Scientist: The target is a GAF domain-containing protein from Actinomycetota, possibly just one domain of it: MGSMSTESQPLTAALRDAALDALVGALREALDVGRCTLRLDRPGETFPVVHESRAPGVGTLIGETTVVLTGQPVVEAMLAGVPQVVQDDCATASDDPAFQRMLGVYGGMASQIVTAVRVDGELRGIVSLHQLGTARRWTAAETEAAARGAGLIGAVLAEAAR

The starting nanobody, numbered sequentially like the target, is: QVQLVESGGGLVQTGDSLRLSCAASGRTDDIYVSGWFRQAPGKERELVAAISWEGDIEYYADFAKGRFTISRDNAKNMLYLRMSSLKPEDTAVYYCAAMVREKRGSQRERRRYWGQGTQVTVSS

Structure prediction before any mutation:
């Protein structure tokens, strides 16, 4: 893992994006969920969904702008330093009105694992695994796999920043 | 604007239980996440457990899962950490922390406040 040449920055960005797509896809398949999203920190405050993997027939969240992330309980927890939020049953996880509206937009999301992607202690992204339709109980192995996947995503982001 | 005071630390033996308490005062209605951190000699401070003000979000570090329980009593402005099956490697200074959203004119600022810490020592 060496430093990258400045002459190869456009190719490096393409390789980074491909690596992130592959990691998001691998997480979705490994956890057997309908959708996995990676939101990235971008100038201007909003963590837009930038990478996404989804099963056939599952709606995309890329370009979704009606869910306001500021004030969402999970996002606020991540900003406060919480590394991971695990929700076996999203319908009963929070009474917060913004959270309940988000569930409606997310097309039947029943369970989720949300993991912070941090580089040098700073929140750079949020990776989310969405179980759709029927709620499920997450295992320790599954939450650990999500955390390791977030770590790999963080390593890709850290390498690109060099 | 928020003061945090920990208590309940002490010297205990392997296998014992201990409950840490954290009393919050000041502008406590702005707290949205509270947590416990610990720092052992020569190590970085690490998150032990966290809980949202509404209680709908809880997090535990791997070493704490199954042994530690975070809880809060908002009416009393108290945060607790019940620790069971304590091990010598749990020896550390334990810190209470609160994340606060404060309005400043039209802006919202996030600030973290710390307590002074309470020592937990677990003898073998």
């Amino acid at each position: 893992m060496g430093s990258m040449s400045t002459e190869s920055q456009p190719l490096t960005a393409a390789l980074r994006d491909a690596a992130l797509d592959a990691l998001v896809g691998a997480l979705r398949e490994a956890l057997d969920v309908g959708r996995c999203t990676l939101r990235l920190d971008r100038p201007g405050e909003t963590f837009p969904v930038v990478h996404e993997s989804r099963a056939p027939g599952v709606g995309t969240l890329i370009g979704e702008t009606t869910v306001v992330l500021t004030g969402q309980p999970v996002v606020e927890a991540m900003l406060a330093g919480v590394p991971q939020v695990v929700q076996d049953d999203c319908a009963t996880a929070s009474d917060d009105p913004a959270f309940q509206r988000m569930l409606g937009v997310y097309g039947g999301m029943a369970s989720q694992i949300v993991t912070a992607v941090r580089v040098d202690g700073e929140l750079r992204g949020i990776v989310s695994l969405h179980q759709l339709g029927t709620a499920r109980r997450w295992t320790a192995a599954e939450t650990e796999a999500a955390a390791r996947g977030a770590g790999l995503i963080g390593a890709v982001l850290a390498e690109a920043a060099r | 604007q928020v003061q945090l005071v920990e208590s309940g630390g002490g010297l205990v033996q392997t296998g014992d239980s201990l409950r840490l308490s954290c009393a919050a005062s000041g502008r406590t209605d702005d707290i949205y996440v509270s947590g416990w951190f610990r720092q052992a000699p020569g190590k970085e401070r690490e998150l032990v457990a966290a809980i949202s003000w509404e209680g709908d979000i809880e997090y535990y570090a791997d070493f704490a899962k199954g042994r530690f329980t975070i809880s809060r009593d908002n009416a009393k402005n108290m945060l607790y950490l019940r620790m069971s099956s304590l091990k010598p490697e749990d020896t550390a200074v334990y810190y209470c922390a609160a994340m606060v959203r404060e309005k400043r004119g039209s802006q919202r600022e996030r600030r973290r406040y710390w307590g002074q810490g309470t020592q937990v020592t677990v003898s073998s």

Colleague: The structures and effects described here are a model's predictions, plausible but unverified by measurement.

Scientist: How does R112N, in the binder's CDR3, alter the interaction?

Colleague: The predicted interaction is greatly diminished, so the starting design remains the running best. R112 hydrogen-bonds to the backbone of target A80, and the mutant has no reliable placement. Asparagine is probably too short to reach that backbone.

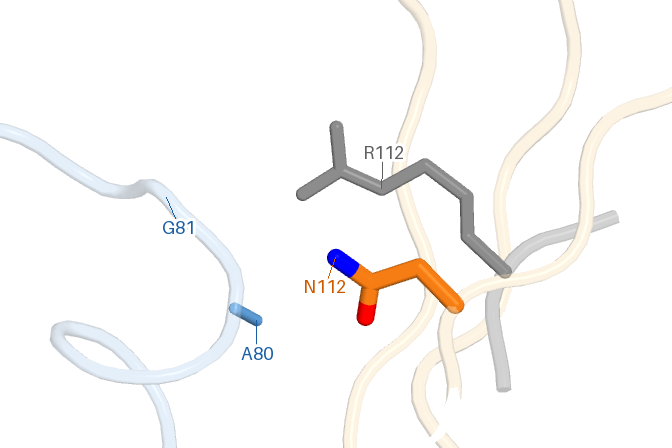
R112N beside target A80 and G81, with the old side chain gray, the new one orange and target residues blue. Throughout, dashed lines are the polar contacts of just the one model drawn; only those that persist from model to model count as bonds in the text.

Scientist: What is the binding outcome of D56E/Y59V/R110L?

Colleague: Severely impaired binding is predicted, with no dependable pose, so we discard it. In CDR2, D56 hydrogen-bonds to target S94 and Y59 lies against V82, P83 and Q84. In CDR3, R110 forms a salt bridge with target E76 and touches L79. Losing the ring or the charge could matter, but the mutations cannot be judged separately.

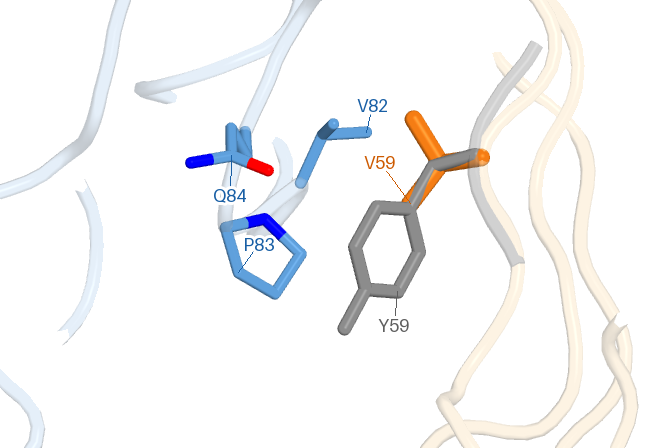
Y59V laid onto the earlier design's pose, with target V82, P83 and Q84.

Scientist: Weaker or stronger with R108I in CDR3?

Colleague: Stronger, by prediction, and it becomes the running best. R108 has no lasting target contact, whereas isoleucine grazes target T70. Binder Y59 meanwhile loses contact with target Q84. A nonpolar side chain may suit threonine's methyl group, though so light a touch explains little.

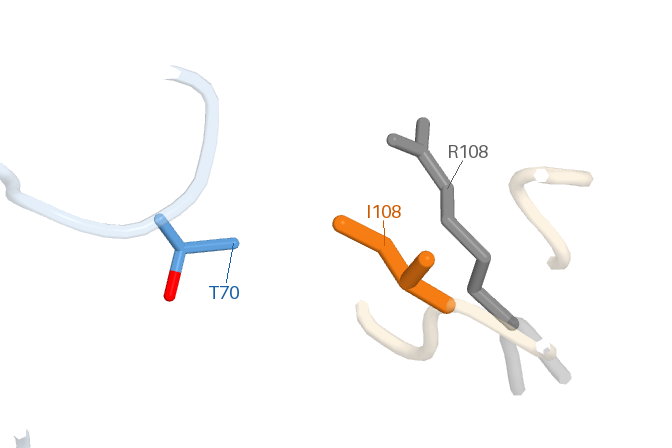
R108I with target T70.

Scientist: Is the CDR3 mutant M99L a stronger or weaker binder than the running best?

Colleague: Much weaker in the model, and it is dropped. M99 rests on target A80, and with leucine the binding position becomes uncertain. Both are hydrophobic, so branched leucine may simply fit these surroundings less well than flexible methionine.

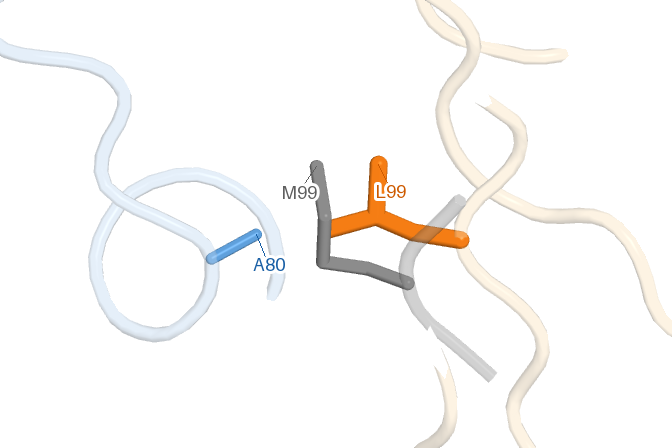
M99L with target A80.

Scientist: Does Y59L/R101N/I108N make the binder stick better?

Colleague: No, predicted binding is far worse, with no clear pose, so none is kept. The mutant gives up the ring against target V82 and P83, the salt bridge from CDR3's R101 to target E76, and the isoleucine near target T70. Any of these could contribute.

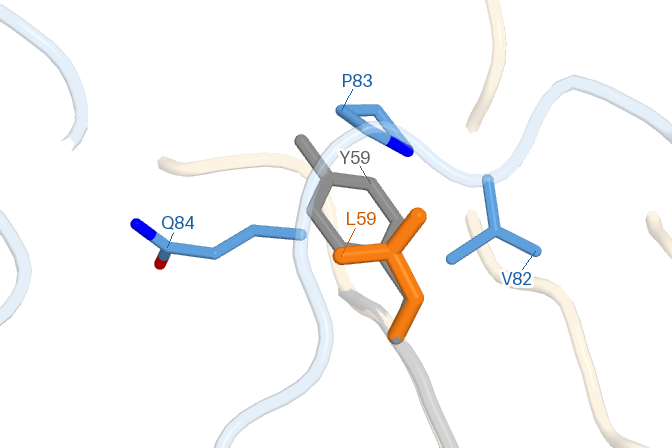
Y59L laid onto the earlier design's pose, with target V82, P83 and Q84.

Scientist: Is binding worse or better with R101N alone?

Colleague: Far worse, the model predicts, so R101 stays. Arginine both leans on target E76 and pairs with its negative charge. Short, neutral asparagine cannot form that salt bridge, which probably explains why this mutant finds no convincing position.

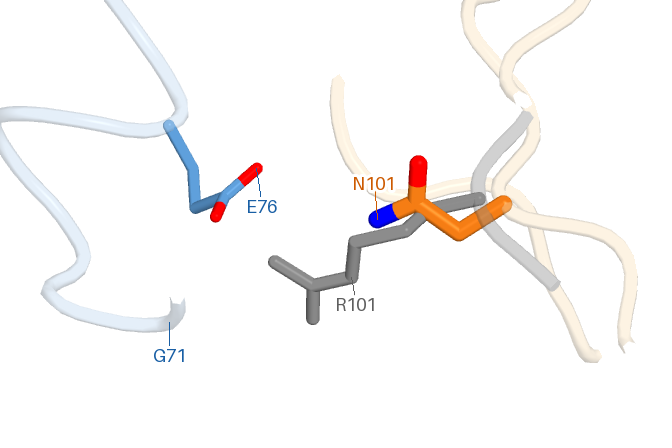
R101N laid onto the earlier design's pose, with target G71 and E76.

Scientist: What does S52N in CDR2 do to the interaction?

Colleague: It enhances the predicted interaction and joins the running best. Neither serine nor asparagine holds a steady target contact, but binder Y59 regains target Q84. The effect may be indirect, through the loop's shape.

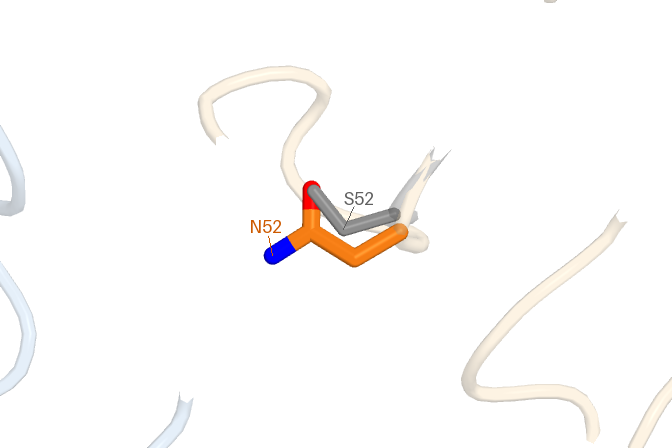
S52N, with no target residue close enough to draw.

Scientist: How would you characterise M99L now that N52 is present?

Colleague: Predicted binding is again badly impaired, and methionine stays. Its contact with target A80 gives way to an uncertain pose, so N52 does not seem to help accommodate leucine.

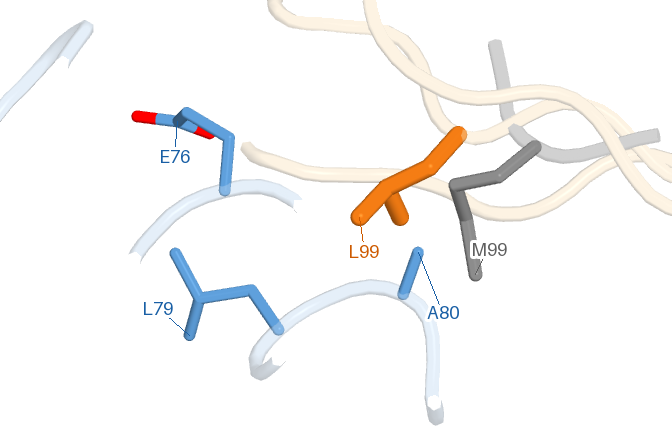
M99L with target E76, L79 and A80.

Scientist: Weaker or stronger with Y32V/M99L/R110Y?

Colleague: Stronger, as modelled, and all three enter the running best. In CDR1, Y32 touches target E76 and A80, while the smaller valine keeps only E76. L99 now nestles against target E76, L79 and A80. Y110 gives up arginine's salt bridge but lies against target T70, E76 and L79, hydrogen-bonding to E76 and the backbone of G71.

Elsewhere, binder V33 gains target E76, I108 settles against T70, and framework L47 shifts from P83 to V82, while binder I57 loses A77 and V85. Perhaps shrinking residue 32 makes room for leucine, but the gain belongs to the combination.

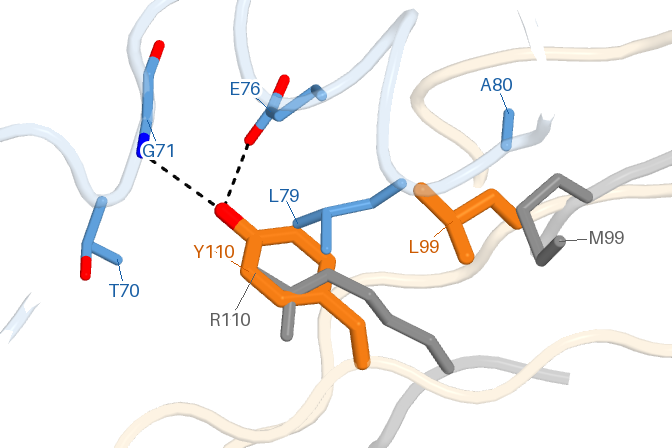
R110Y and M99L with target T70, G71, E76, L79 and A80.

Scientist: Is the I108N mutant stronger or weaker than this running best?

Colleague: It is expected to be much weaker, so I108 remains. Isoleucine sits against target T70, whereas asparagine only brushes target V86 in a different pose. Nonpolar contact at T70 probably helps hold the binder's orientation.

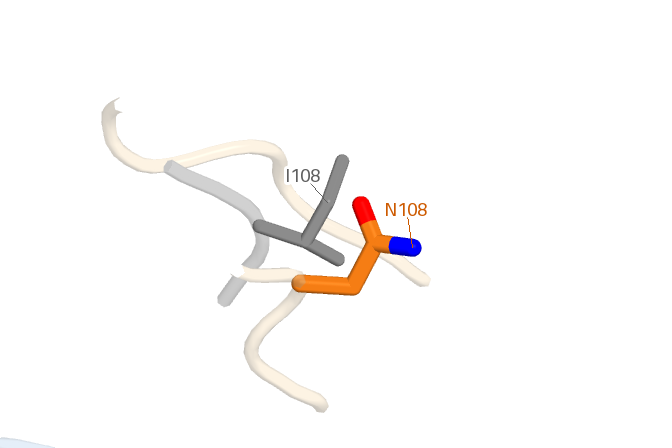
I108N, with the old binder laid onto the new pose and no target residue close enough to draw.

Scientist: Does S106G in CDR3 help the binder stick?

Colleague: No, predicted binding stays roughly where it was, and we keep serine. Neither residue makes a lasting target contact, so the side chain seems to matter little.

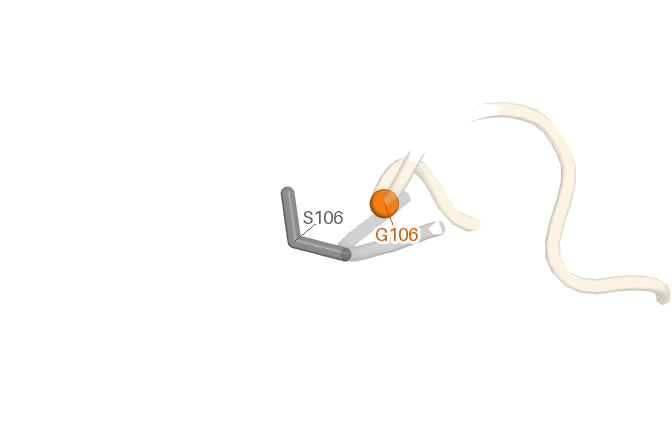
S106G, with no target residue close enough to draw.

Scientist: Is binding worse or better with Y59R?

Colleague: Much worse in the prediction, so tyrosine is retained. Its ring covers target V82 and P83, while arginine ends up against target L79 with the binder differently placed. That nonpolar patch appears to prefer an aromatic ring to a flexible, charged side chain.

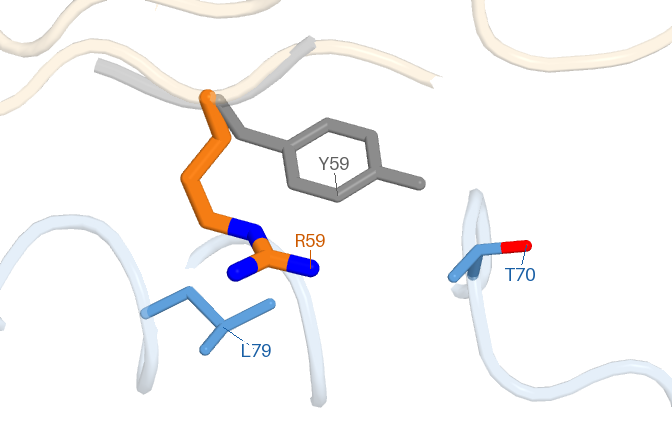
Y59R, with the old binder laid onto the new pose, near target T70 and L79.

Scientist: How does V33K in CDR1 alter the interaction?

Colleague: It sharply diminishes the computed interaction and is not carried forward. V33 fits against target E76 and A80, while the lysine mutant has no trustworthy pose. Although lysine could in principle pair with E76, this spot is probably too tight for a long, charged side chain.

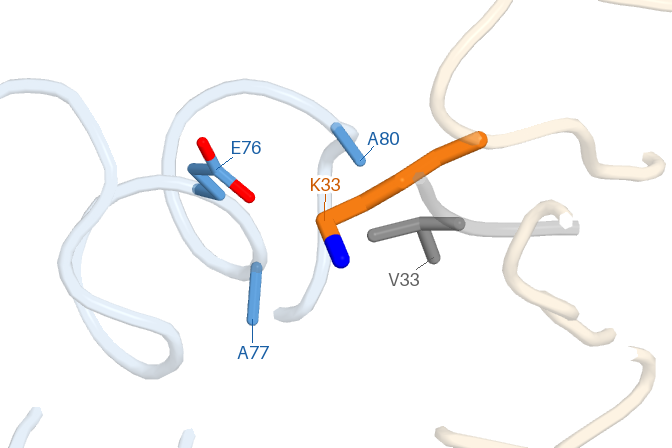
V33K with target E76, A77 and A80.

Scientist: What is the outcome for D56S?

Colleague: Improved binding is predicted, making this the running best. Serine still touches target S94 but loses aspartate's hydrogen bond. Binder E54 now hydrogen-bonds to S94 instead, and binder I57 recovers target A77 and V85. Removing a negative charge near target D95 and D96 may let CDR2 settle closer.

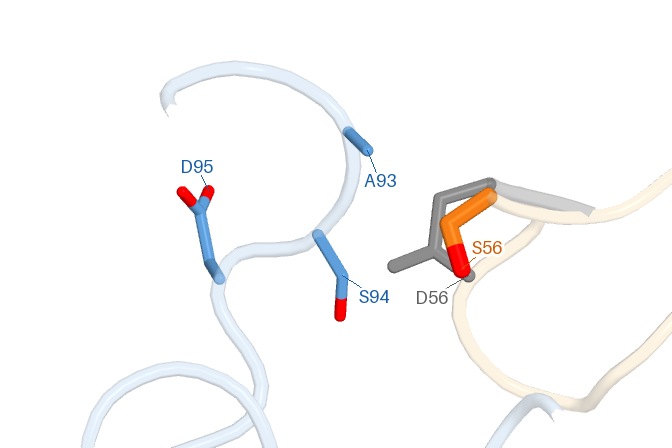
D56S with target A93, S94 and D95.

Scientist: Weaker or stronger with Y110R?

Colleague: Weaker, by prediction, so Y110 stays. Arginine restores the salt bridge to target E76, touches T70 and L79, and hydrogen-bonds to T70's backbone. However, tyrosine's hydrogen bond to target G71 and its close fit against E76 disappear, and binder I108 loses T70. The ring seems worth more here than the charge. This mutant also holds a pose with L99 and R110 together, hinting that V32 helps accommodate leucine, though S56 is present too.

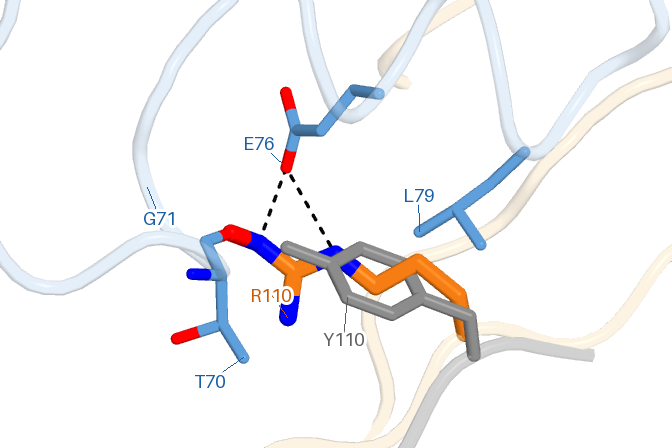
Y110R with target T70, G71, E76 and L79.

Scientist: Which design comes out best overall?

Colleague: The one carrying Y32V/S52N/D56S/M99L/R108I/R110Y, with a confidently modelled interface and predicted binding far better than the start's: QVQLVESGGGLVQTGDSLRLSCAASGRTDDIVVSGWFRQAPGKERELVAAINWEGSIEYYADFAKGRFTISRDNAKNMLYLRMSSLKPEDTAVYYCAALVREKRGSQIEYRRYWGQGTQVTVSS

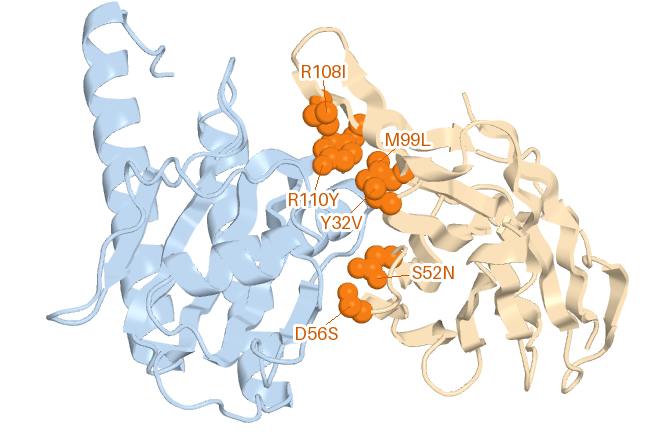
The whole final complex, with the target pale blue, the binder pale orange and side chains that differ from the start as orange spheres.

Scientist: What does this target want from a binder?

Colleague: The predictions favor compact hydrophobic side chains against the target's helical E76, L79 and A80, supplied by binder V32, V33 and L99, with leucine favored only in combination. Around them, they favor long, positive R101 to pair with target E76 and R112 to reach the backbone of L79 and A80. Binder Y110 offers both a ring and hydrogen bonds around target G71 and E76, while nonpolar I108 covers T70.

In CDR2, they favor aromatic Y59 on target V82 and P83, and small, neutral S56 beside S94. Asparagine at 52 helps without a steady contact. Hydrophobic I57 lies against target P73, V74, A77 and V85, though no mutant tests it.

They argue against asparagine at binder positions 101, 108 or 112, lysine at 33, arginine at 59, and M99L on its own. Extra negative charge near the target's aspartates also looks unwise, since binder E54 already sits close to D96.